Side-chain swaps in a minibinder against a DUF3223 domain-containing protein

The target is a DUF3223 domain-containing protein from Microbacteriaceae.

Target sequence: MGLLVAIPFIVPSQIFSSRSAAKNYIRDEILHAYPLRTRIDRADHHLFLSEVLELHSDAVEKIGPGIDHFYVEETYRLLGKETVGRDKRAIIVVRVDGDTRD

Starting binder, the first template: GIVIVIIYNKKKNIFYVFVFEDNRLIGRKRKFKNAREARRFARRAARRLRRRGKGRVRIKEDEVDEEDEEDVILNALVFASEGKILVLGAL

Computed backbone of the complex, before any changes:
């Protein structure tokens, strides 16, 4: 069935009709709406990104002491210009400083 | 810290080794025909980095099934970051 091809993407705070709709929301409302390397400071965006992170199979293990904030970074600054396009962006997770400060 | 990631891409039958420092790729990606060569490189790289005082050096292994090399590298970055990086392709 054509209507059943799209699997909804659901987190507690938001429901999207598809994974593509969720990706478009992240791209348009977060990745390209915030200045680079600047704290994502809207509570609804912070909540949503936290919920997305929890969907990963190892999220609890990775979160550790908790999430302090998120910010947007250009992926090529992590991987190199020849490795990925300059227009690719990623969200960096900043944890509450527990182990890394010590 | 340093994370060395060995990724086997099943679609291409290629073993990649990536070295990340603080979620940044350092050096060039390396390709190998088999796991033994990839692991040998990773162990030698880890030994060299530890001698240089780079602190904790970890070696991790994973598999992917990707047509594009860019997707292999993105998977490796997410894997090395251990939950510190989200990319759209991982939703």
């Amino acid at each position: 069935m054509g209507l059943l091809v799209a699997i909804p993407f659901i987190v507690p705070s938001q429901i999207f009709s598809s994974r593509s709709a969720a990706k478009n929301y992240i791209r348009d409302e977060i990745l390209h709406a915030y200045p680079l390397r600047t704290r994502i400071d809207r509570a609804d965006h912070h909540l949503f990104l936290s919920e997305v992170l929890e969907l990963h199979s190892d999220a609890v293990e990775k979160i550790g002491p908790g999430i302090d904030h998120f910010y947007v970074e250009e992926t090529y600054r992590l991987l190199g210009k020849e490795t990925v396009g300059r227009d690719k962006r990623a969200i960096i997770v900043v944890r509450v400083d527990g182990d890394t400060r010590d | 810290g340093i994370v060395i990631v060995i990724i086997y891409n099943k679609k291409k039958n290629i073993f990649y080794v990536f070295v990340f420092e603080d979620n940044r790729l350092i050096g060039r990606k390396r390709k190998f025909k088999n796991a033994r060569e990839a692991r040998r490189f990773a162990r030698r790289a880890a030994r060299r980095l530890r001698r240089r005082g780079k602190g904790r050096v970890r070696i991790k292994e994973d598999e992917v099934d990707e047509e594009d090399e860019e997707d292999v590298i993105l998977n490796a970055l997410v894997f090395a970051s251990e939950g510190k990086i989200l990319v759209l392709g991982a939703l």

All structures and binding effects described here are computed, not measured.

(1) The first variant carries p.Phe20Ile, p.Ile85Gln and p.Leu86Met. Binder Phe20 grazes target Leu79, Ile85 rests on target Ile92, and Leu86 packs against target Leu53 while pairing backbones with Ile91. Predicted affinity stands far below the template's. No reliable pose emerges; disturbed hydrophobic packing is a plausible cause, though no single swap can be blamed.

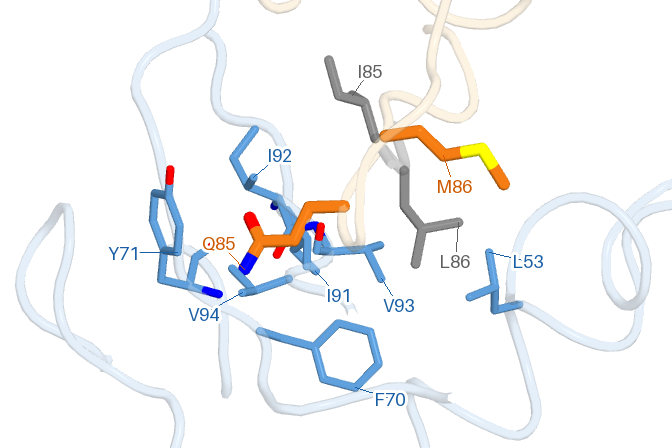
Swaps p.Leu86Met and p.Ile85Gln on the template's pose near target Leu53, Ile91 and Ile92, with old side chains gray, new ones orange and target residues blue. Only one of the repeated predictions is pictured each time, with dashes for its possible hydrogen bonds; a bond that most other predictions lack is treated as absent in the text.

(2) The swap p.Glu70Asp shortens a helix residue that lies against target Val84 and hydrogen-bonds to the Gly85 backbone. The variant is predicted to bind less favorably than the template. Its pose is uncertain, but aspartate may be too short to make that bond.

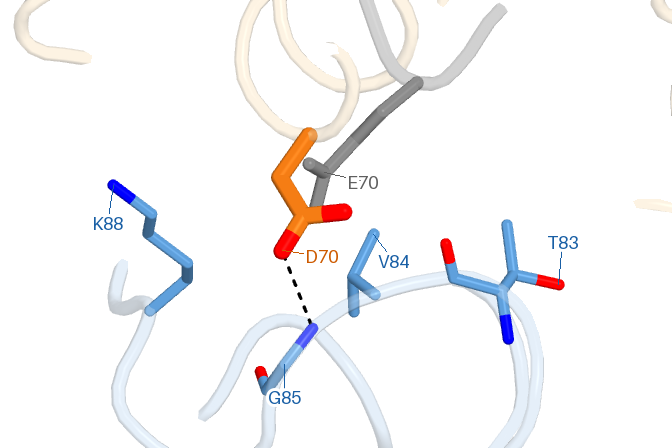
Swap p.Glu70Asp near target Val84, Gly85 and Lys88.

(3) The swap p.Ala90Asn enlarges a loop residue that brushes target His56. Predicted affinity falls. Asn90 instead grazes target Thr75 and Lys88. Binder Leu88 trades target Lys23 and Leu31 for Val52, and binder Leu91 loses target Phe9, suggesting that the larger side chain unseats the binder's tail.

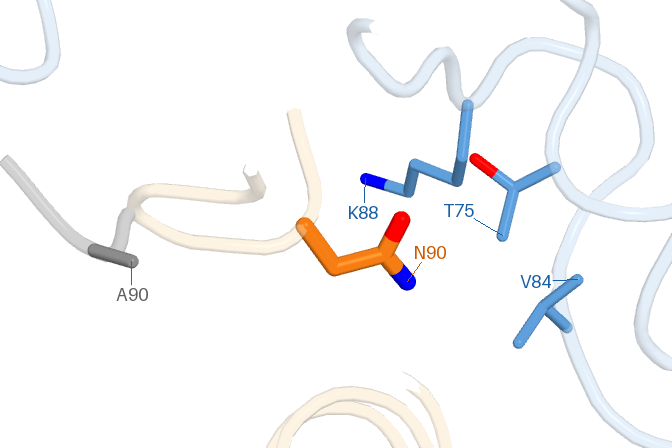
Swap p.Ala90Asn near target Thr75 and Lys88, with the old binder laid onto the new pose.

(4) This variant combines p.Glu21Arg, p.Arg52Lys and p.Ile73Ser. Of the old residues, only helical Ile73 steadily touches the target, at Leu79 and Thr83. The swaps are predicted to strengthen the interaction, and the variant becomes the template. Ser73 only skims those residues, while Arg21 and Lys52 make no lasting contact. Binder Glu70 gains a salt bridge to target Lys88, which may outweigh binder Glu82's lost backbone hydrogen bond to target Arg95. The swaps' contributions cannot be separated.

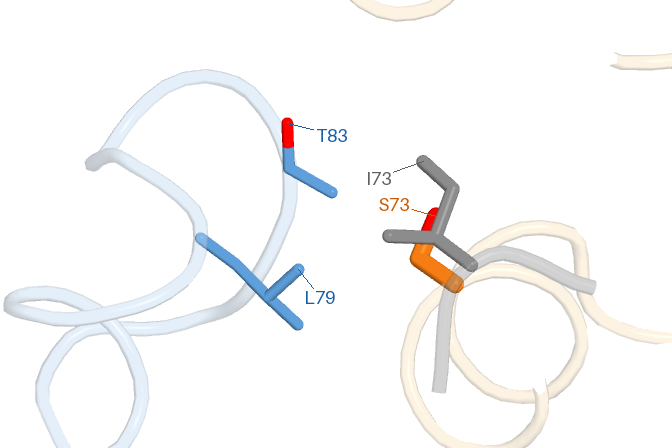
Swap p.Ile73Ser beside target Leu79 and Thr83.

(5) Next come p.Ser73Tyr and p.Lys84Tyr. Ser73 lightly touches target Leu79 and Thr83; Lys84, in a loop, pairs backbones with target Val93 and leans on Arg101. Computed affinity lies far below the template's. The complex cannot be placed with confidence, and either aromatic ring might crowd the interface.

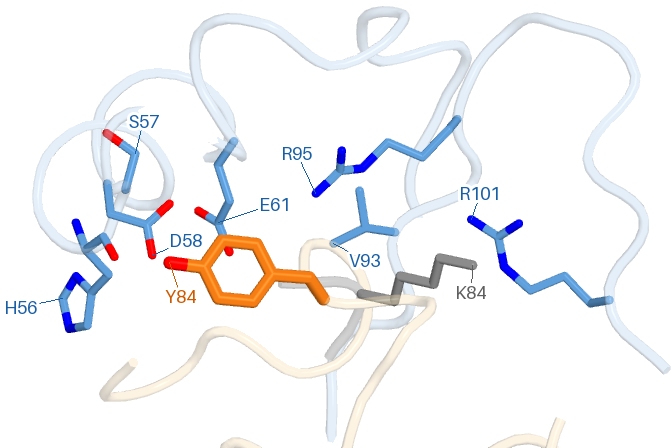
Swap p.Lys84Tyr on the template's pose, near target Val93, Arg95 and Arg101.

(6) The swaps p.Leu25Val and p.Ser73Ala alter a loop leucine that pairs backbones with target Leu78 and packs on Leu79, and the serine skimming target Leu79 and Thr83. The variant is computed to bind less favorably. Val25 keeps the leucine's contacts, Ala73 and binder Leu74 settle on target Leu79, and binder Glu82 regains its hydrogen bond. However, Leu74 leaves target Val84 and the Glu70 salt bridge breaks, which may cost more than is gained.

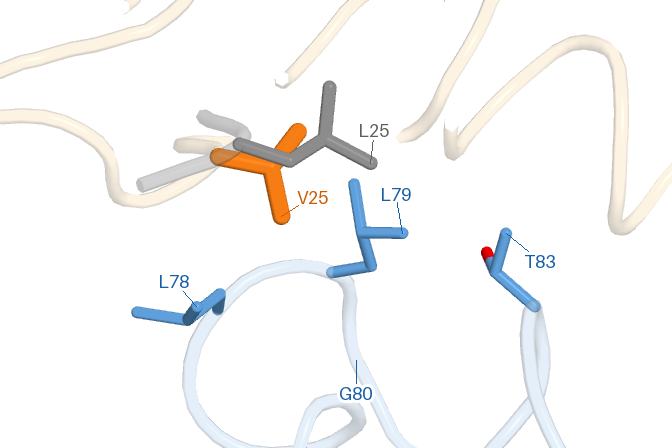
Swap p.Leu25Val beside target Leu78 and Leu79.

(7) The swap p.Arg24His replaces a loop residue in glancing contact with target Arg77 and Leu78. Predicted affinity roughly holds, and the template is kept. His24 packs on target Leu78, so the arginine's charge seems dispensable.

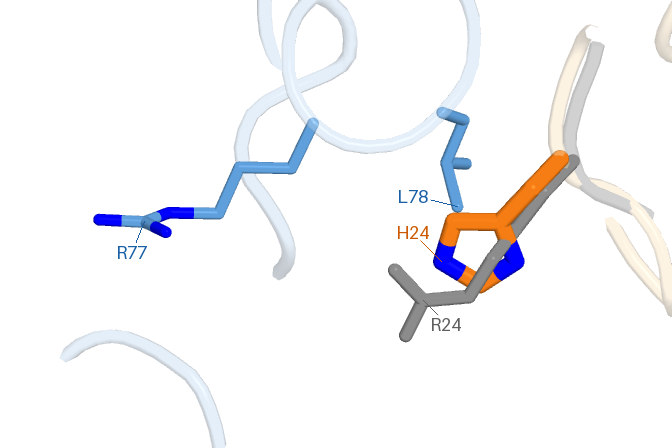
Swap p.Arg24His beside target Arg77 and Leu78.

(8) This variant carries p.Glu70Ala, p.Lys84Arg and p.Leu91Phe. Glu70 engages target Val84, Gly85 and Lys88, and Lys84 meets target Val93 and Arg101. Terminal Leu91 nestles among target Phe9, Ala22, Lys23 and Ile26, its backbone bonded to Arg19. The swaps are predicted to weaken the interaction greatly. Ala70 forfeits the hydrogen bond and salt bridge, Arg84 brings its positive charge near target Arg95, and Phe91 exchanges target Phe9 for Val52. Any of these could contribute, despite small gains elsewhere.

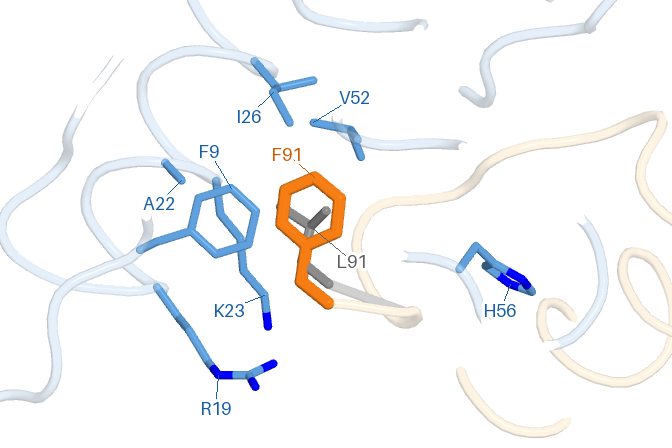
Swap p.Leu91Phe among target Phe9, Ala22, Lys23, Ile26 and Val52.

(9) The swap p.Ala90Ser adds a hydroxyl to the residue brushing target His56. Predicted affinity stands above the template's, and the swap is carried forward. Ser90 hydrogen-bonds to target His56 through its backbone. Serine may be small enough to settle the tail where asparagine displaces it.

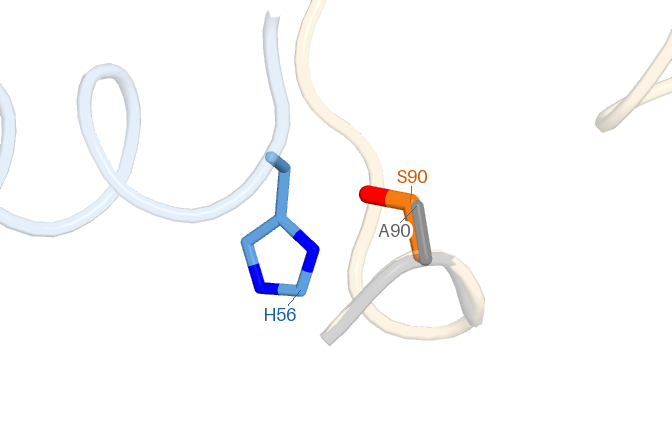
Swap p.Ala90Ser beside target His56.

(10) The swap p.Glu67Asp shortens a loop residue with no steady target contact. The variant is predicted to bind far less favorably. Asp67 also stays clear of the target, although binder Leu88 loses target Lys23. The contacts do not explain so large a drop.

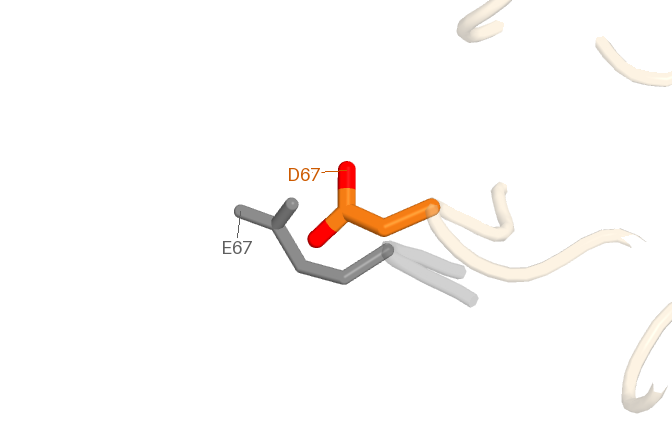
Swap p.Glu67Asp, with no target residue close enough to draw.

(11) The swap p.Asn34Ser alters another loop residue without a steady target partner. Computed affinity is about unchanged, and the template stays. Ser34 likewise makes no lasting contact, which probably explains the tolerance.

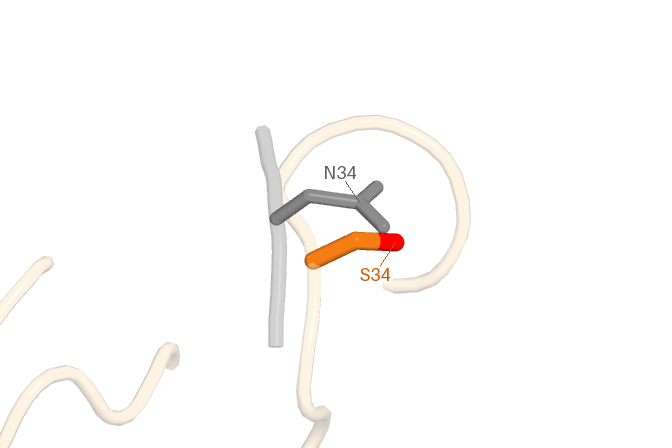
Swap p.Asn34Ser, with no target residue in range.

(12) The swaps p.Gly83Asn and p.Leu86Ile both lie in the tail. Gly83 grazes target Leu53, Val93 and Arg95, while Leu86 packs on target Leu53 and Ile91 and pairs backbones with the latter. The predicted interaction weakens sharply. No dependable pose results; the tail may need glycine's compactness, leucine's shape, or both.

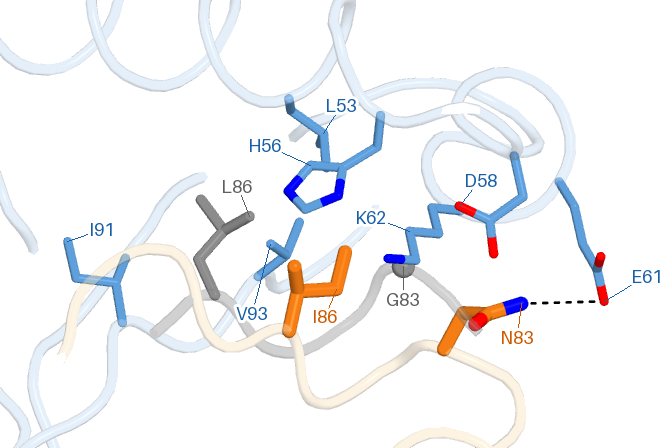
Swaps p.Leu86Ile and p.Gly83Asn near target Leu53, His56, Ile91 and Val93.

(13) Here p.Glu70Asp, p.Gly83Ile and p.Leu91Phe come together. They replace the glutamate bridging to target Lys88, the glycine beside target Val93 and the leucine lodged by target Phe9 and Ile26. Predicted affinity stands far below the template's. The pose is unresolved. Asp70 is already unfavorable alone in variant 2, and extra bulk in the tail may compound that.

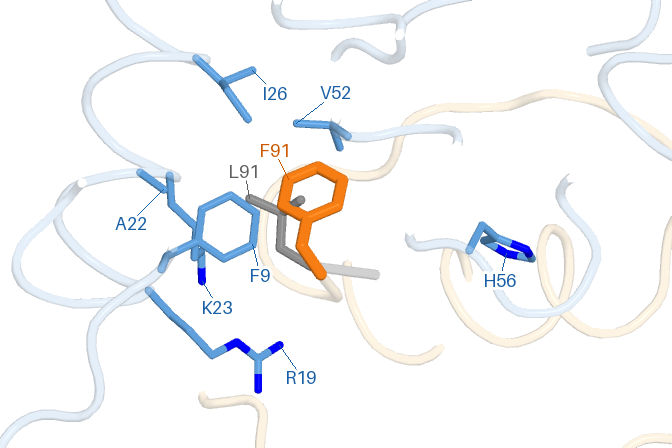
Swap p.Leu91Phe near target Phe9, Arg19, Ala22, Lys23 and Ile26.

(14) The swap p.Leu77Ile reshapes a helix residue packed against target Leu78 and Leu79. The variant is computed to bind far less favorably. Ile77 keeps those partners, yet binder Leu88 loses target Lys23 and Leu31, and binder Leu91 loses target Phe9. Branching next to the backbone suits helices less well and may shift the binder enough to loosen its tail.

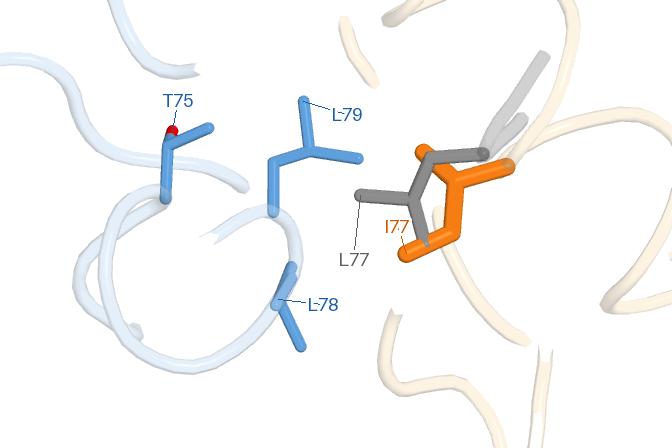
Swap p.Leu77Ile near target Thr75, Leu78 and Leu79.

(15) This variant joins p.Arg24His, p.Leu74Ile and p.Leu77Ile. Arg24 now rests on target Leu78, helical Leu74 grazes target Thr75, Leu79 and Val84, and Leu77 packs on target Leu78 and Leu79. Predicted affinity falls. His24 and Ile77 keep their partners, and Ile74 packs on target Val84. In the tail, Val87 gains target Ala90 while Ile85 loses target Ile92. The drop is smaller than with Ile77 alone, so the accompanying swaps may partly compensate.

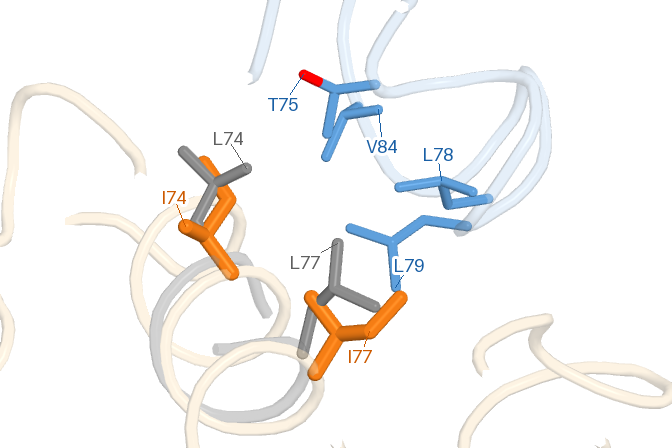
Swaps p.Leu77Ile and p.Leu74Ile near target Thr75, Leu78, Leu79 and Val84.

(16) The swaps p.Arg24Asn, p.Gly83Asn and p.Lys84Asn replace residues touching target Leu78, grazing target Leu53, Val93 and Arg95, and pairing with the target Val93 backbone, respectively. They are predicted to weaken the interaction greatly. No trustworthy pose is found. Asparagine tends to disfavor extended strands, so backbone pairing along the tail may suffer.

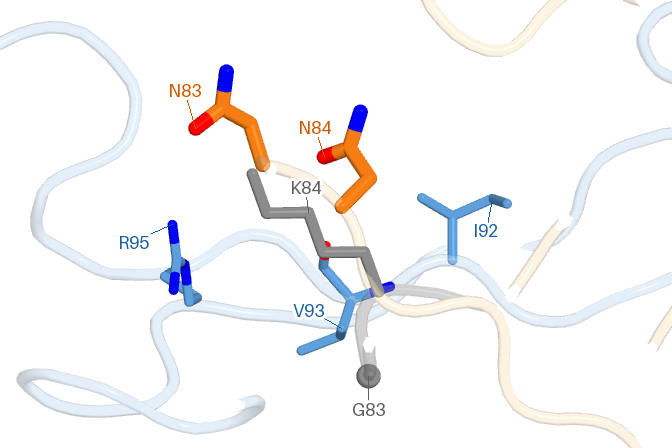
Swaps p.Lys84Asn and p.Gly83Asn near target Ile92, Val93 and Arg95.

(17) The swaps p.Gly83Glu and p.Leu86Met revisit the glycine near target Val93 and the leucine on target Leu53 and Ile91. Computed affinity lies far below the template's. Glu83 only brushes target Val93, whereas Met86 keeps the backbone pairing and reaches further, to target Val52, Phe70 and Val93. Broader packing does not rescue the variant; losing glycine may be the cost, but neither swap is tested alone.

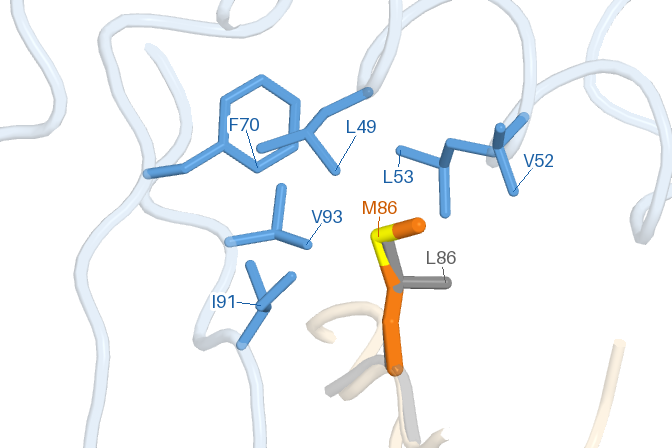
Swap p.Leu86Met among target Val52, Leu53, Phe70, Ile91 and Val93.

(18) This variant carries p.Glu82Asn, p.Gly83Gln and p.Leu91Asp. Glu82 and Gly83 both graze target Arg95, and Leu91 occupies the site around target Phe9, Ala22 and Ile26. The variant is predicted to bind far less favorably. The pose shifts: Asn82 loses steady contact, Gln83 skims target His56, Val93 and Arg95, and Asp91 leaves its site to hydrogen-bond with target His32. Binder Leu88 again trades target Lys23 and Leu31 for Val52. A carboxylate is probably ill suited to the leucine's largely nonpolar site.

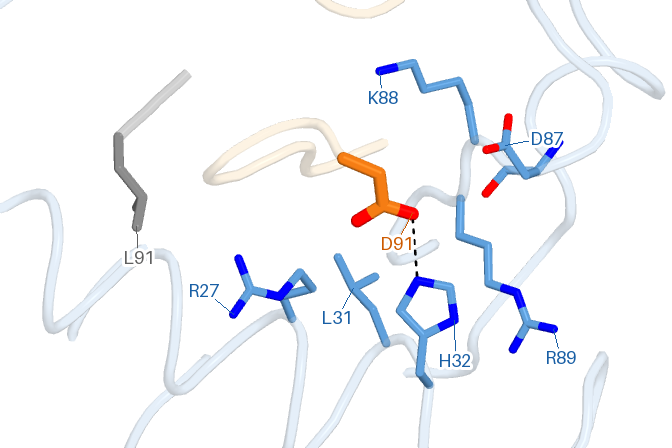
Swap p.Leu91Asp near target Arg27, Leu31 and His32, with the old binder laid onto the new pose.

(19) The swaps p.Glu67Asp and p.Val78Ala change a loop residue and a helix residue, neither in steady contact with the target. Predicted affinity rises, and the variant becomes the template. Neither new residue makes a lasting contact, but binder Leu74 gains packing on target Lys88 while the Glu70 salt bridge lapses. Since Asp67 alone fares badly, Ala78 appears to make the difference in this pairing, perhaps because alanine favors the helix.

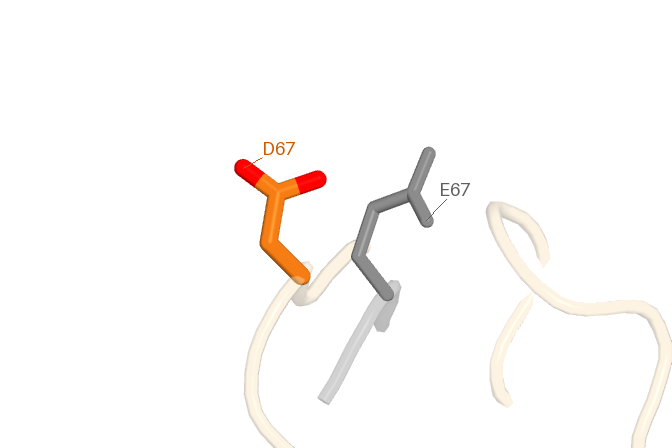
Swap p.Glu67Asp, with no target residue near enough to show.

The best design is variant 19, which accumulates p.Glu21Arg, p.Arg52Lys, p.Glu67Asp, p.Ile73Ser, p.Val78Ala and p.Ala90Ser. It is predicted to bind far better than the start, with a confidently modelled interface.

Final sequence: GIVIVIIYNKKKNIFYVFVFRDNRLIGRKRKFKNAREARRFARRAARRLRRKGKGRVRIKEDEVDEDDEEDVSLNALAFASEGKILVLGSL

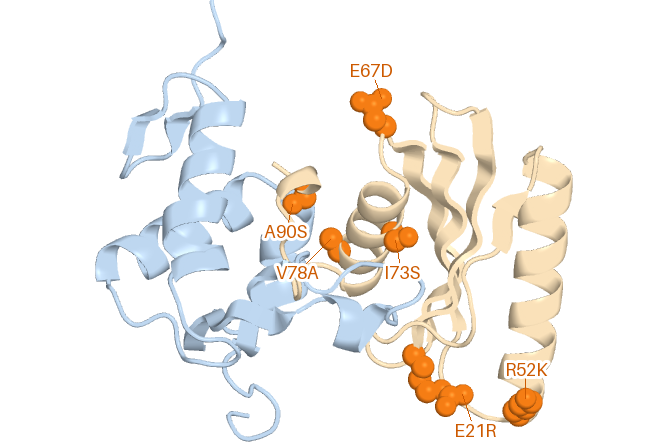
The final complex, with the target pale blue, the binder pale orange and side chains that differ from the start as orange spheres.

The predictions favor a binder that holds this target in two regions. In the first, binder Phe20, Arg24, Leu25 and Leu77 cover target Leu78 and Leu79, with Leu25 also pairing backbones. Position 77 prefers leucine to isoleucine, whereas position 24 accepts histidine. Nearby, binder Leu74 packs on target Thr75 and Lys88, Asp71 supplies the final salt bridge to that lysine, and position 70 favors a full-length glutamate reaching the target Gly85 backbone.

In the second, the binder's tail pairs with target Val93 and Ile91 through Lys84 and Leu86, with Ile85 on target Ile92. Binder Leu88 rests on target Lys23, Ile26, Arg27 and Leu31, and Leu91 on target Phe9, Ala22, Lys23 and Ile26, so both sites appear to want aliphatic side chains. Position 90 favors serine over alanine or asparagine, although its bond to target His56 is not evident in the final model. The predictions argue against changes that loosen these leucines, and against replacing binder Gly83, Lys84, Leu86 or Leu91, with the caveat that those four are only ever swapped in combination.